The target was an FHA domain-containing protein from an unclassified member of the Cyanobacteriota, and the sequence used may represent only one domain of it. Its binding site was formed largely by loops, together with several strand residues and a short helical stretch.

Target sequence: MITVTLLHPTQPVTVQTWSFDTKLTIAIGRATENDVVIYSPVVSRHHVEIQFTQTYWNLVNLGTNGTYIDGKLIQEISVTDGLIVRLARTGPRIQIYLDRPVETTPPLTLADWYNPPFGEGVTVSFEQ

The starting design was a helical minibinder of 93 residues: SEELLQELVDMAKEAVDILKEMKEKGKSAQEIQIAYFQSMHELKELKKEIVAELKEEGDEEAEEIAKEVYKALVEYLREKGEKIIKEVEEANQ

Predicted structure:
């Protein structure tokens, strides 16, 4: 069993969750044929793959913009429970849970996403 | 440099294309909203990186241009994204 969560870009909350009970390979990327589809312009169509080898899960970067842990580019890493990776240097983060059910959080509302001081349009002067 | 500004423009255009494709494939308004806000955040982060690089190069004119281009791209993404989301929400009523 493996669970993948998409994290909010600025808050420590889960936006979306995918759970896989019997799959041994989890494809992650922007293309709709992935098992986990992340709609982001910086995420490759096929960005990472999580593979059960013999006794552990392995995460492999396939994306041209790279995959990062704590700001460091990785190509391949053994997955530990709770691992967080970032897809592309400035892209979305996912968190991976192993061998246990993860309670799903209801999706965030528009109000939860909204950052009132900045608005969605041009915010005057906060860049000064 | 001009290449950095083009990267910013390209990201905003690709973000809109993603939202249009999601609408065409019948994705929910909520799914499109998630992608919209994620793209807006990523555009802001790229702008920060470009501005920082231009400041380090000492190119004040390019720095101001990048900030103005960013403001225009935010408006572009907002107008296109909000239109798409509204159309999807109305189609589901």

All structures and outcomes were computed predictions, and none was confirmed by experiment. At each step, a script swapped binder residues in the best design so far, called the parent.

The first step changed Ile18 to Val and Lys27 to Leu. Ile18, in helix 1, had rested against the target's Arg30, Tyr39, Ser40 and Pro41, while the loop residue Lys27 grazed Tyr39. The modelled interface deteriorated. In a shifted pose, Leu27 lay against the target's Tyr39, which was also the only partner Val18 retained. Valine was probably too short to span the patch.

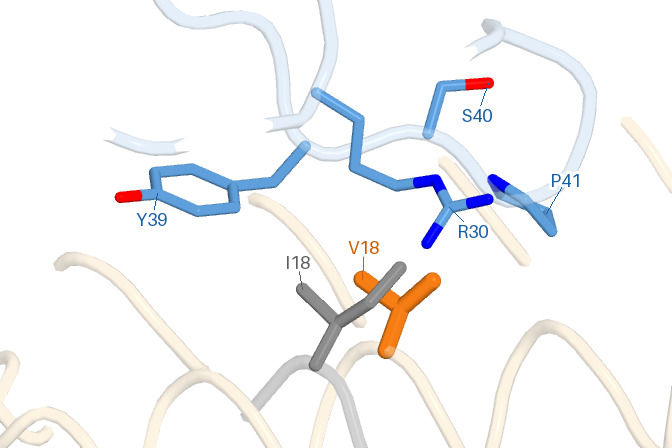
Ile18 to Val beside target Arg30, Tyr39, Ser40 and Pro41, with the old side chain gray, the new one orange and target residues blue. Dashes in these pictures mark polar contacts in a single prediction; a bond that most other predictions lack is treated as absent in the text.

Next came Ala15 to Asn, Ile18 to Thr, Ala35 to Gln and Glu42 to Tyr. Besides Ile18's patch, these positions covered the target's Pro41 and Tyr39, brushed by Ala15 and Ala35 respectively, and Ser40 and Gly91, where helix 2's Glu42 made a hydrogen bond and a packing contact. By the model, this variant was far less likely to bind. It could not be placed reliably, so crowding or lost hydrophobic contact remained conjectures.

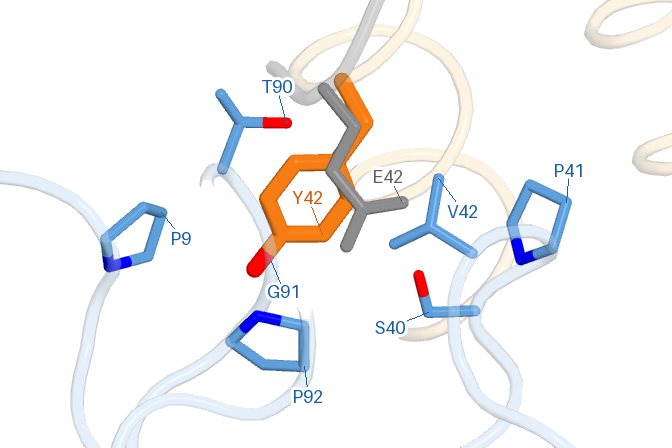
Glu42 to Tyr near target Ser40, Val42, Thr90 and Gly91.

The third step swapped Ile34 to Thr and Glu75 to Ala. Ile34 had leaned from helix 2 onto the target's Val15, whereas Glu75, in helix 3, had no lasting partner. The modelled interaction got weaker. Thr34 reached the target's Val15 and Trp113, and Ala75 stayed out of contact. A small polar residue probably suited this hydrophobic surface less well than isoleucine.

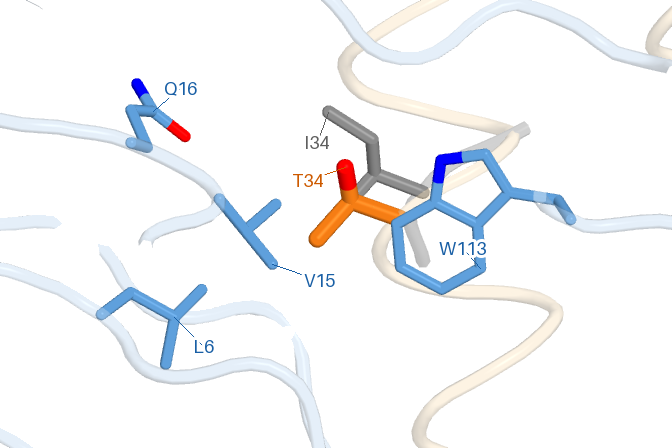
Ile34 to Thr near target Leu6, Val15, Gln16 and Trp113.

Lys44 to Ser and Glu75 to Leu then altered positions in helices 2 and 3 that lacked steady contact with the target. The modelled interface was essentially unchanged, and the parent stayed. Although the pose moved, neither new residue engaged the target, which probably explained the indifference.

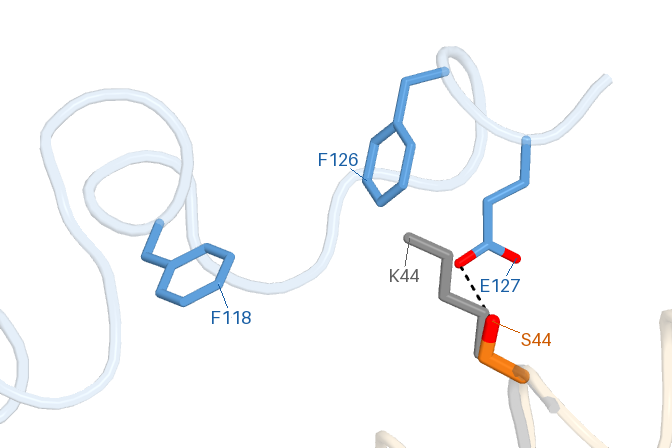
Lys44 to Ser with target Phe118, Phe126 and Glu127.

The fifth step paired Gln38 to Asn with Glu82 to Tyr. Gln38, in helix 2, had lain against the target's Pro92, and Glu82, in helix 3, had no consistent contact. The modelled interaction got much weaker. The binder shifted, with Asn38 only skimming the target's Leu6, Pro9 and Trp113, and Tyr82 meeting Tyr114 and Phe118. Binder Gln30 lost target Pro107. The new aromatic contacts may have drawn the binder out of position, but the swaps could not be separated.

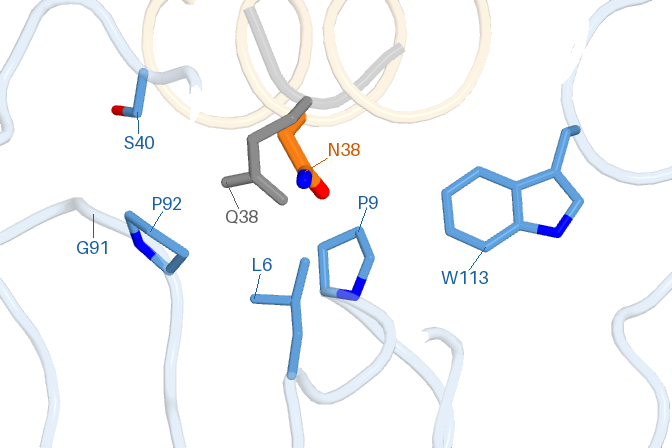
Gln38 to Asn near target Leu6, Pro9, Pro92 and Trp113.

The following step combined Ala35 to Glu, Gln38 to Glu, Ser39 to Ala and Arg78 to Tyr. The first three had met the target's Tyr39, Pro92 and Pro41 respectively, only Gln38 closely; Arg78 had no regular partner. The variant was much less likely to bind, according to the model, which found no dependable arrangement. Burying new negative charges against uncharged residues may have been costly.

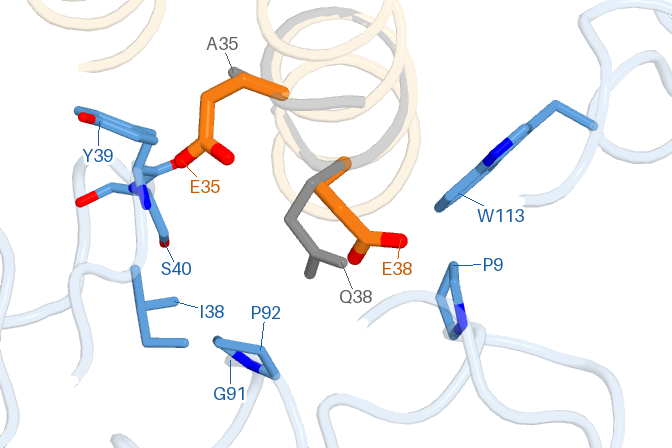
Gln38 to Glu and Ala35 to Glu, laid onto the parent's pose, near target Tyr39, Ser40 and Pro92.

The seventh step took Ile34 to Lys and Glu49 to Tyr. Ile34 had covered the target's Val15, and Glu49, in helix 2, had formed a salt bridge with Arg89. The modelled interface deteriorated sharply. In a displaced pose, Lys34 touched the target's Leu110 and hydrogen-bonded to the Leu108 backbone, while Tyr49 merely rested on Arg89. New contacts elsewhere apparently failed to compensate for losing the Val15 contact and the charge pair.

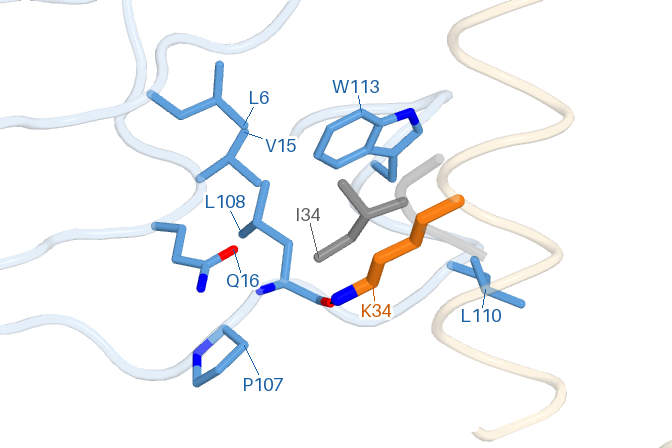
Ile34 to Lys near target Val15, Leu108 and Leu110.

Two charges were then reversed, Glu42 to Lys and Lys71 to Glu. Glu42 had bonded to the target's Ser40 beside Gly91, while Lys71, in helix 3, made no stable contact. Predicted binding became far less likely, and no trustworthy pose emerged. Position 42 was the likelier cause, since a long cationic side chain could have fitted poorly between those loops.

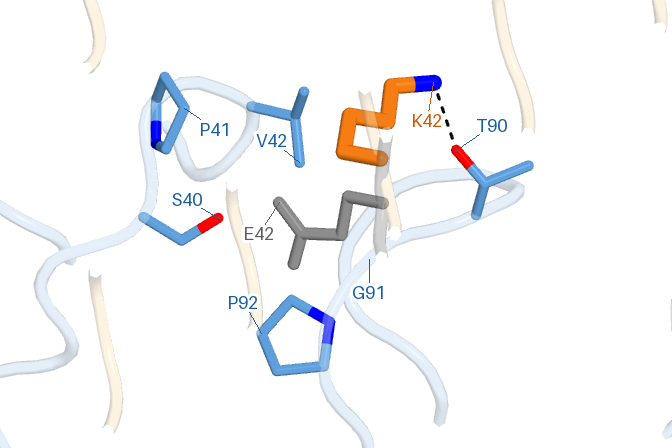
Glu42 to Lys near target Ser40, Val42, Thr90 and Gly91.

The ninth step changed Gln33 to Met and Ser39 to Gln in helix 2, where they had lightly touched the target's Leu110 and Pro41 respectively. The modelled interface improved, and this variant became the parent. Met33 settled against the target's Leu110 and Trp113, while Gln39 remained peripheral. Binder Tyr36 gained a hydrogen bond to target Tyr114, and binder Glu82 reached Leu110, although helix 1 lost contacts, including Glu14's salt bridge to target Arg30. Methionine's flexible, nonpolar side chain plausibly suited the hydrophobic target helix.

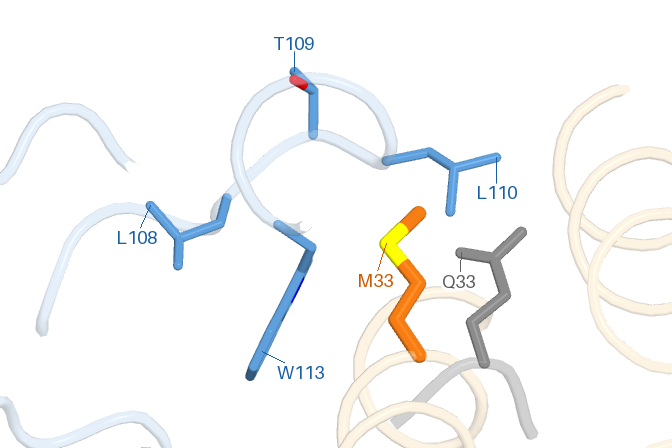
Gln33 to Met beside target Thr109, Leu110 and Trp113.

On this parent, the next swaps were Ala35 to Glu, Phe37 to Tyr, Gln39 to Val and Ile85 to Met. Phe37, in helix 2, had nestled against the target's Leu110, Trp113 and Tyr114; the others had marginal contacts with Tyr39, Pro41 or Leu110. The modelled interaction got far weaker, leaving the binder's placement uncertain. Glutamate at 35 was again a suspect, as was an added hydroxyl in a hydrophobic cluster.

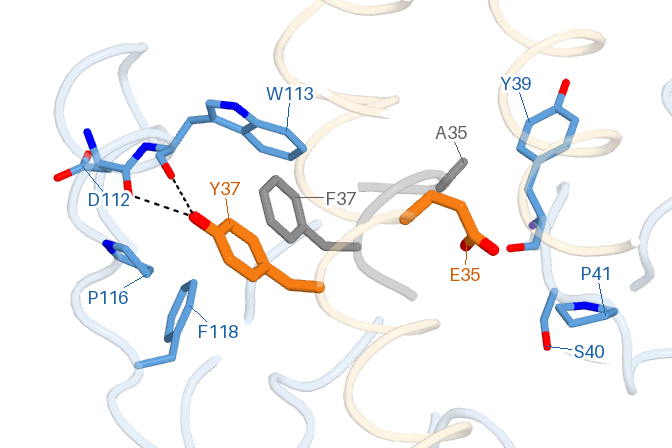
Phe37 to Tyr and Ala35 to Glu near target Tyr39, Trp113 and Phe118.

The eleventh step swapped Lys27 to Arg, at the edge of the target's Tyr39, and Met33 to Gly, where methionine had covered Leu110 and Trp113. A steep deterioration of the modelled interface followed. Arg27 hydrogen-bonded to the target's Tyr39, but Gly33 scarcely reached Trp113, and binder Tyr36 lost its bond to Tyr114. Glycine probably both removed hydrophobic packing and loosened the helix.

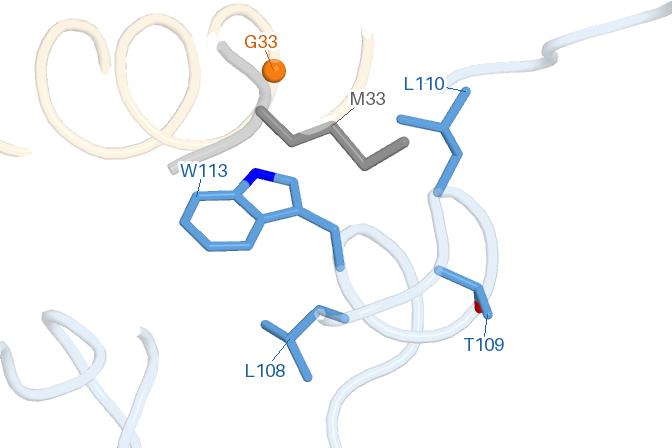
Met33 to Gly beside target Thr109, Leu110 and Trp113.

His41 to Val and Glu42 to Gln came next, in helix 2. His41 had rested on the target's Pro9, and Glu42 had bonded to Ser40 while touching Val42 and Gly91. The model judged binding much less likely. Val41 kept the target's Pro9 and added Phe126, while Gln42 exchanged the Ser40 bond for hydrogen bonds to Thr90. These contacts did not readily explain so large a loss.

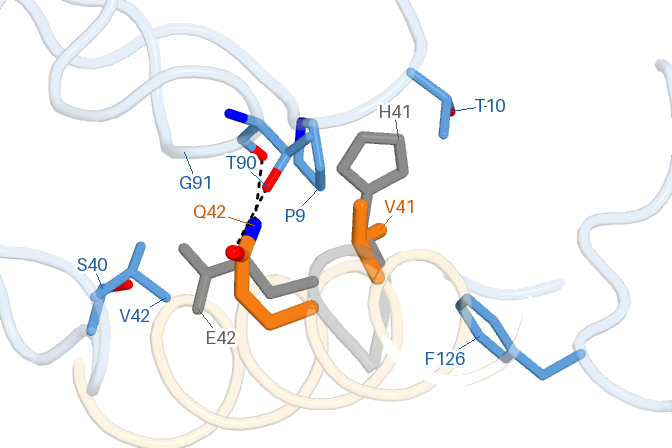
Glu42 to Gln and His41 to Val near target Pro9, Ser40, Thr90 and Phe126.

The thirteenth step made Glu31 to Val and Ala35 to Ser, at helix 2 positions that had brushed the target's Gln16 and Tyr39 respectively. The modelled interaction was about as strong as before, and the parent was retained. Val31 lay against the target's Tyr39, and Ser35 hydrogen-bonded to that residue's backbone. Serine was apparently small enough to fit, though the added contacts brought no evident benefit.

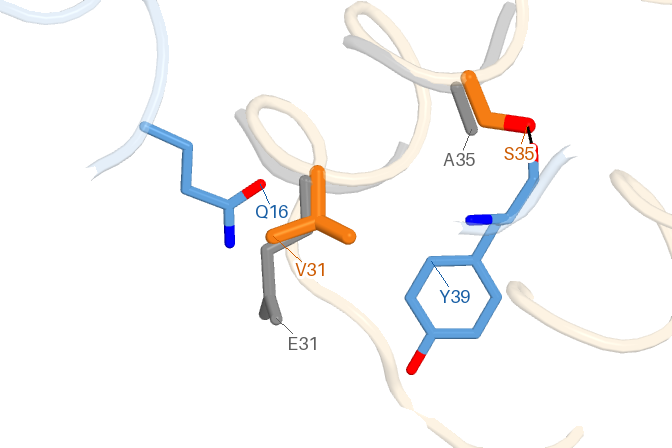
Glu31 to Val and Ala35 to Ser near target Gln16 and Tyr39.

The next step brought Met11 to Phe, Gln38 to Asn, Glu42 to Ser and Lys86 to Arg. Met11, in helix 1, had skimmed the target's Pro41 and Val42, Gln38 had contacted Pro9 and Pro92, Glu42 had bonded to Ser40, and Lys86, in helix 3, had grazed Leu110. The modelled interaction got stronger, and all four swaps were carried forward.

Phe11 now sat firmly on the target's Pro41 and Val42, Asn38 kept both prolines, Ser42 hydrogen-bonded to the Thr90 backbone, and Arg86 stayed marginal. Binder Gln39 also bonded to the backbone of target Tyr39. A larger hydrophobic group on helix 1 and shorter side chains on helix 2 may have allowed a closer fit. Asn38 had accompanied a large loss in the fifth step, so its effect appeared to depend on the rest of the design.

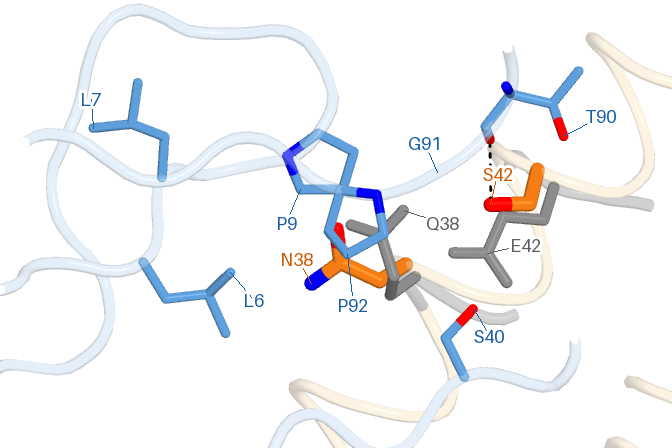
Glu42 to Ser and Gln38 to Asn near target Pro9, Ser40, Thr90 and Pro92.

The fifteenth step introduced Ile18 to Arg and Ala35 to Lys. Ile18 had spanned the target's Tyr39, Ser40 and Pro41, and Ala35 had just reached Tyr39. The variant was far less likely to bind in the model, with no reliable docking position. Long, charged side chains may have crowded this loop, close to the target's similarly charged Arg30.

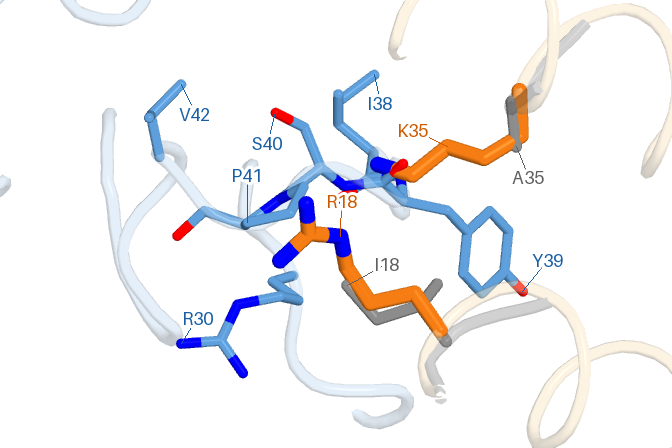
Ile18 to Arg and Ala35 to Lys, laid onto the parent's pose, near target Arg30, Tyr39, Ser40 and Pro41.

Glu14 to Asp and Gln30 to Asn then shortened residues in helices 1 and 2 that had touched the target's Pro41 and Pro107 respectively. The modelled interface held roughly steady, and the swaps were not kept. Both new residues preserved those contacts, suggesting that the extra length was dispensable.

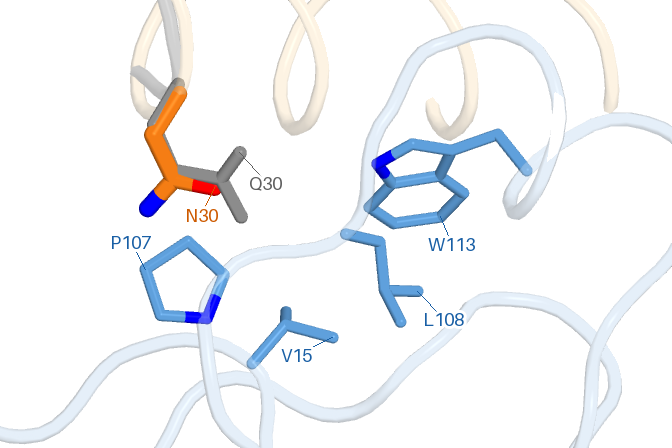
Gln30 to Asn near target Pro107, Leu108 and Trp113.

The seventeenth step repeated Glu14 to Asp and Gln30 to Asn, adding Lys27 to Leu and Glu82 to Asp. Lys27 had grazed the target's Tyr39, while Glu82 had contacted Leu110 and hydrogen-bonded to Tyr114. The predicted likelihood of binding hardly moved, so the parent stood. Leu27 lay against the target's Tyr39, whereas Asp82 lost the hydrogen bond and made only faint contact, and the effects may have cancelled. Tolerance of Leu27 here pointed toward Val18 as the first step's liability.

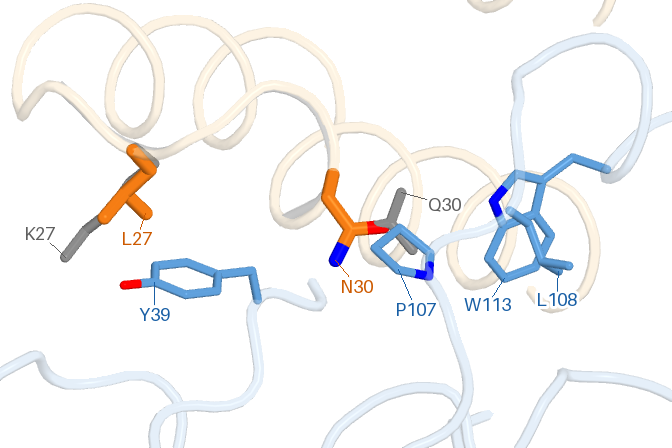
Gln30 to Asn and Lys27 to Leu near target Tyr39 and Pro107.

Ala35 to Leu and Asn38 to His followed, replacing residues that had lightly met the target's Tyr39 and rested on Pro9 and Pro92, respectively. The modelled interface deteriorated greatly. Leu35 pressed against the target's Tyr39 and Ser40, and His38 added Leu6 and a hydrogen bond to the Leu7 backbone. However, binder Ile18 lost target Ser40, Ile34 lost Leu6, and Gln39 lost its backbone bond. The bulkier pair probably wedged the surfaces apart.

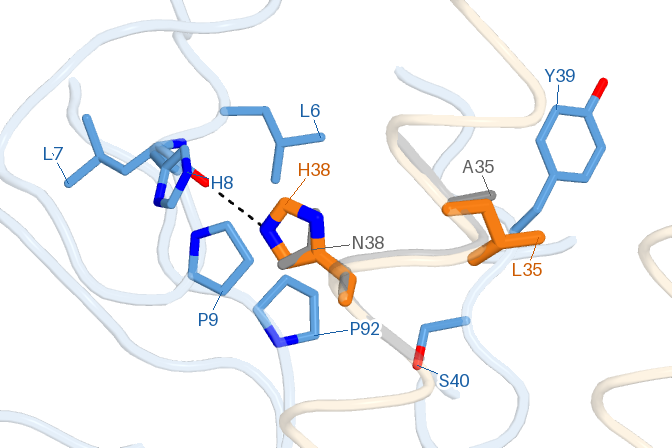
Asn38 to His and Ala35 to Leu near target Leu7, Pro9, Tyr39, Ser40 and Pro92.

The nineteenth step swapped Glu45 to Leu and Lys47 to Met in helix 2. Glu45 had leaned on the target's Thr90, and Lys47 had no persistent partner. The modelled interaction was little changed, and the parent remained. Leu45 kept the Thr90 contact while Met47 stayed clear, suggesting that this contact did not require a charge.

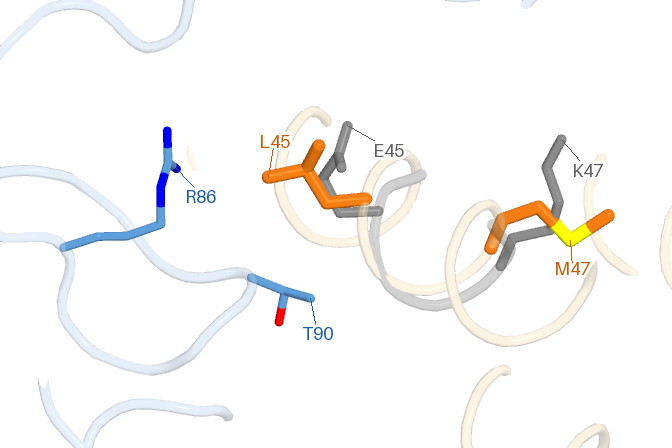
Glu45 to Leu and Lys47 to Met with target Arg86 and Thr90.

The best design overall came from the fourteenth step and carried Phe11, Met33, Asn38, Gln39, Ser42 and Arg86. Its interface was predicted with confidence, and by the model it was far more likely to bind than the starting design.

Final sequence: SEELLQELVDFAKEAVDILKEMKEKGKSAQEIMIAYFNQMHSLKELKKEIVAELKEEGDEEAEEIAKEVYKALVEYLREKGEKIIREVEEANQ

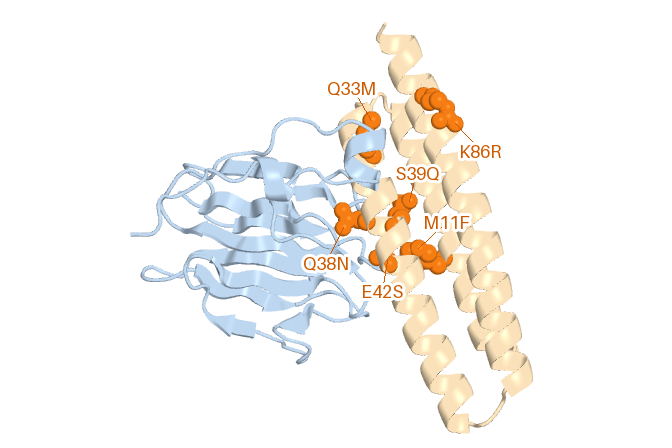
The final complex, with the target pale blue, the binder pale orange and side chains that differed from the start as orange spheres.

Taken together, the predictions favored hydrophobic coverage of two target regions. Binder Phe11, Ile18 and Met22 covered the loop from Tyr39 to Val42. Binder Met33, Ile34 and Phe37 engaged the helix bearing Leu110, Trp113 and Tyr114, with Ile34 also reaching Leu6 and Val15. Between these regions, the model preferred compact side chains: Ala or Ser at binder position 35, Asn at 38 against the target's prolines, and Ser at 42 against the Thr90 backbone. The favored design also retained binder Glu49 opposite target Arg89 and a hydrogen bond from binder Tyr36 to target Tyr114, while positions 14, 30, 44, 45, 47 and 75 tolerated the changes tried in otherwise neutral steps.

Because swaps always came in groups, the features to avoid were inferences. The predictions disfavored anything larger than serine at binder position 35, smaller or charged replacements for Ile18 and Ile34, glycine at 33, and tyrosine or lysine at 42. Added contacts were seldom enough when they came at the expense of the existing fit.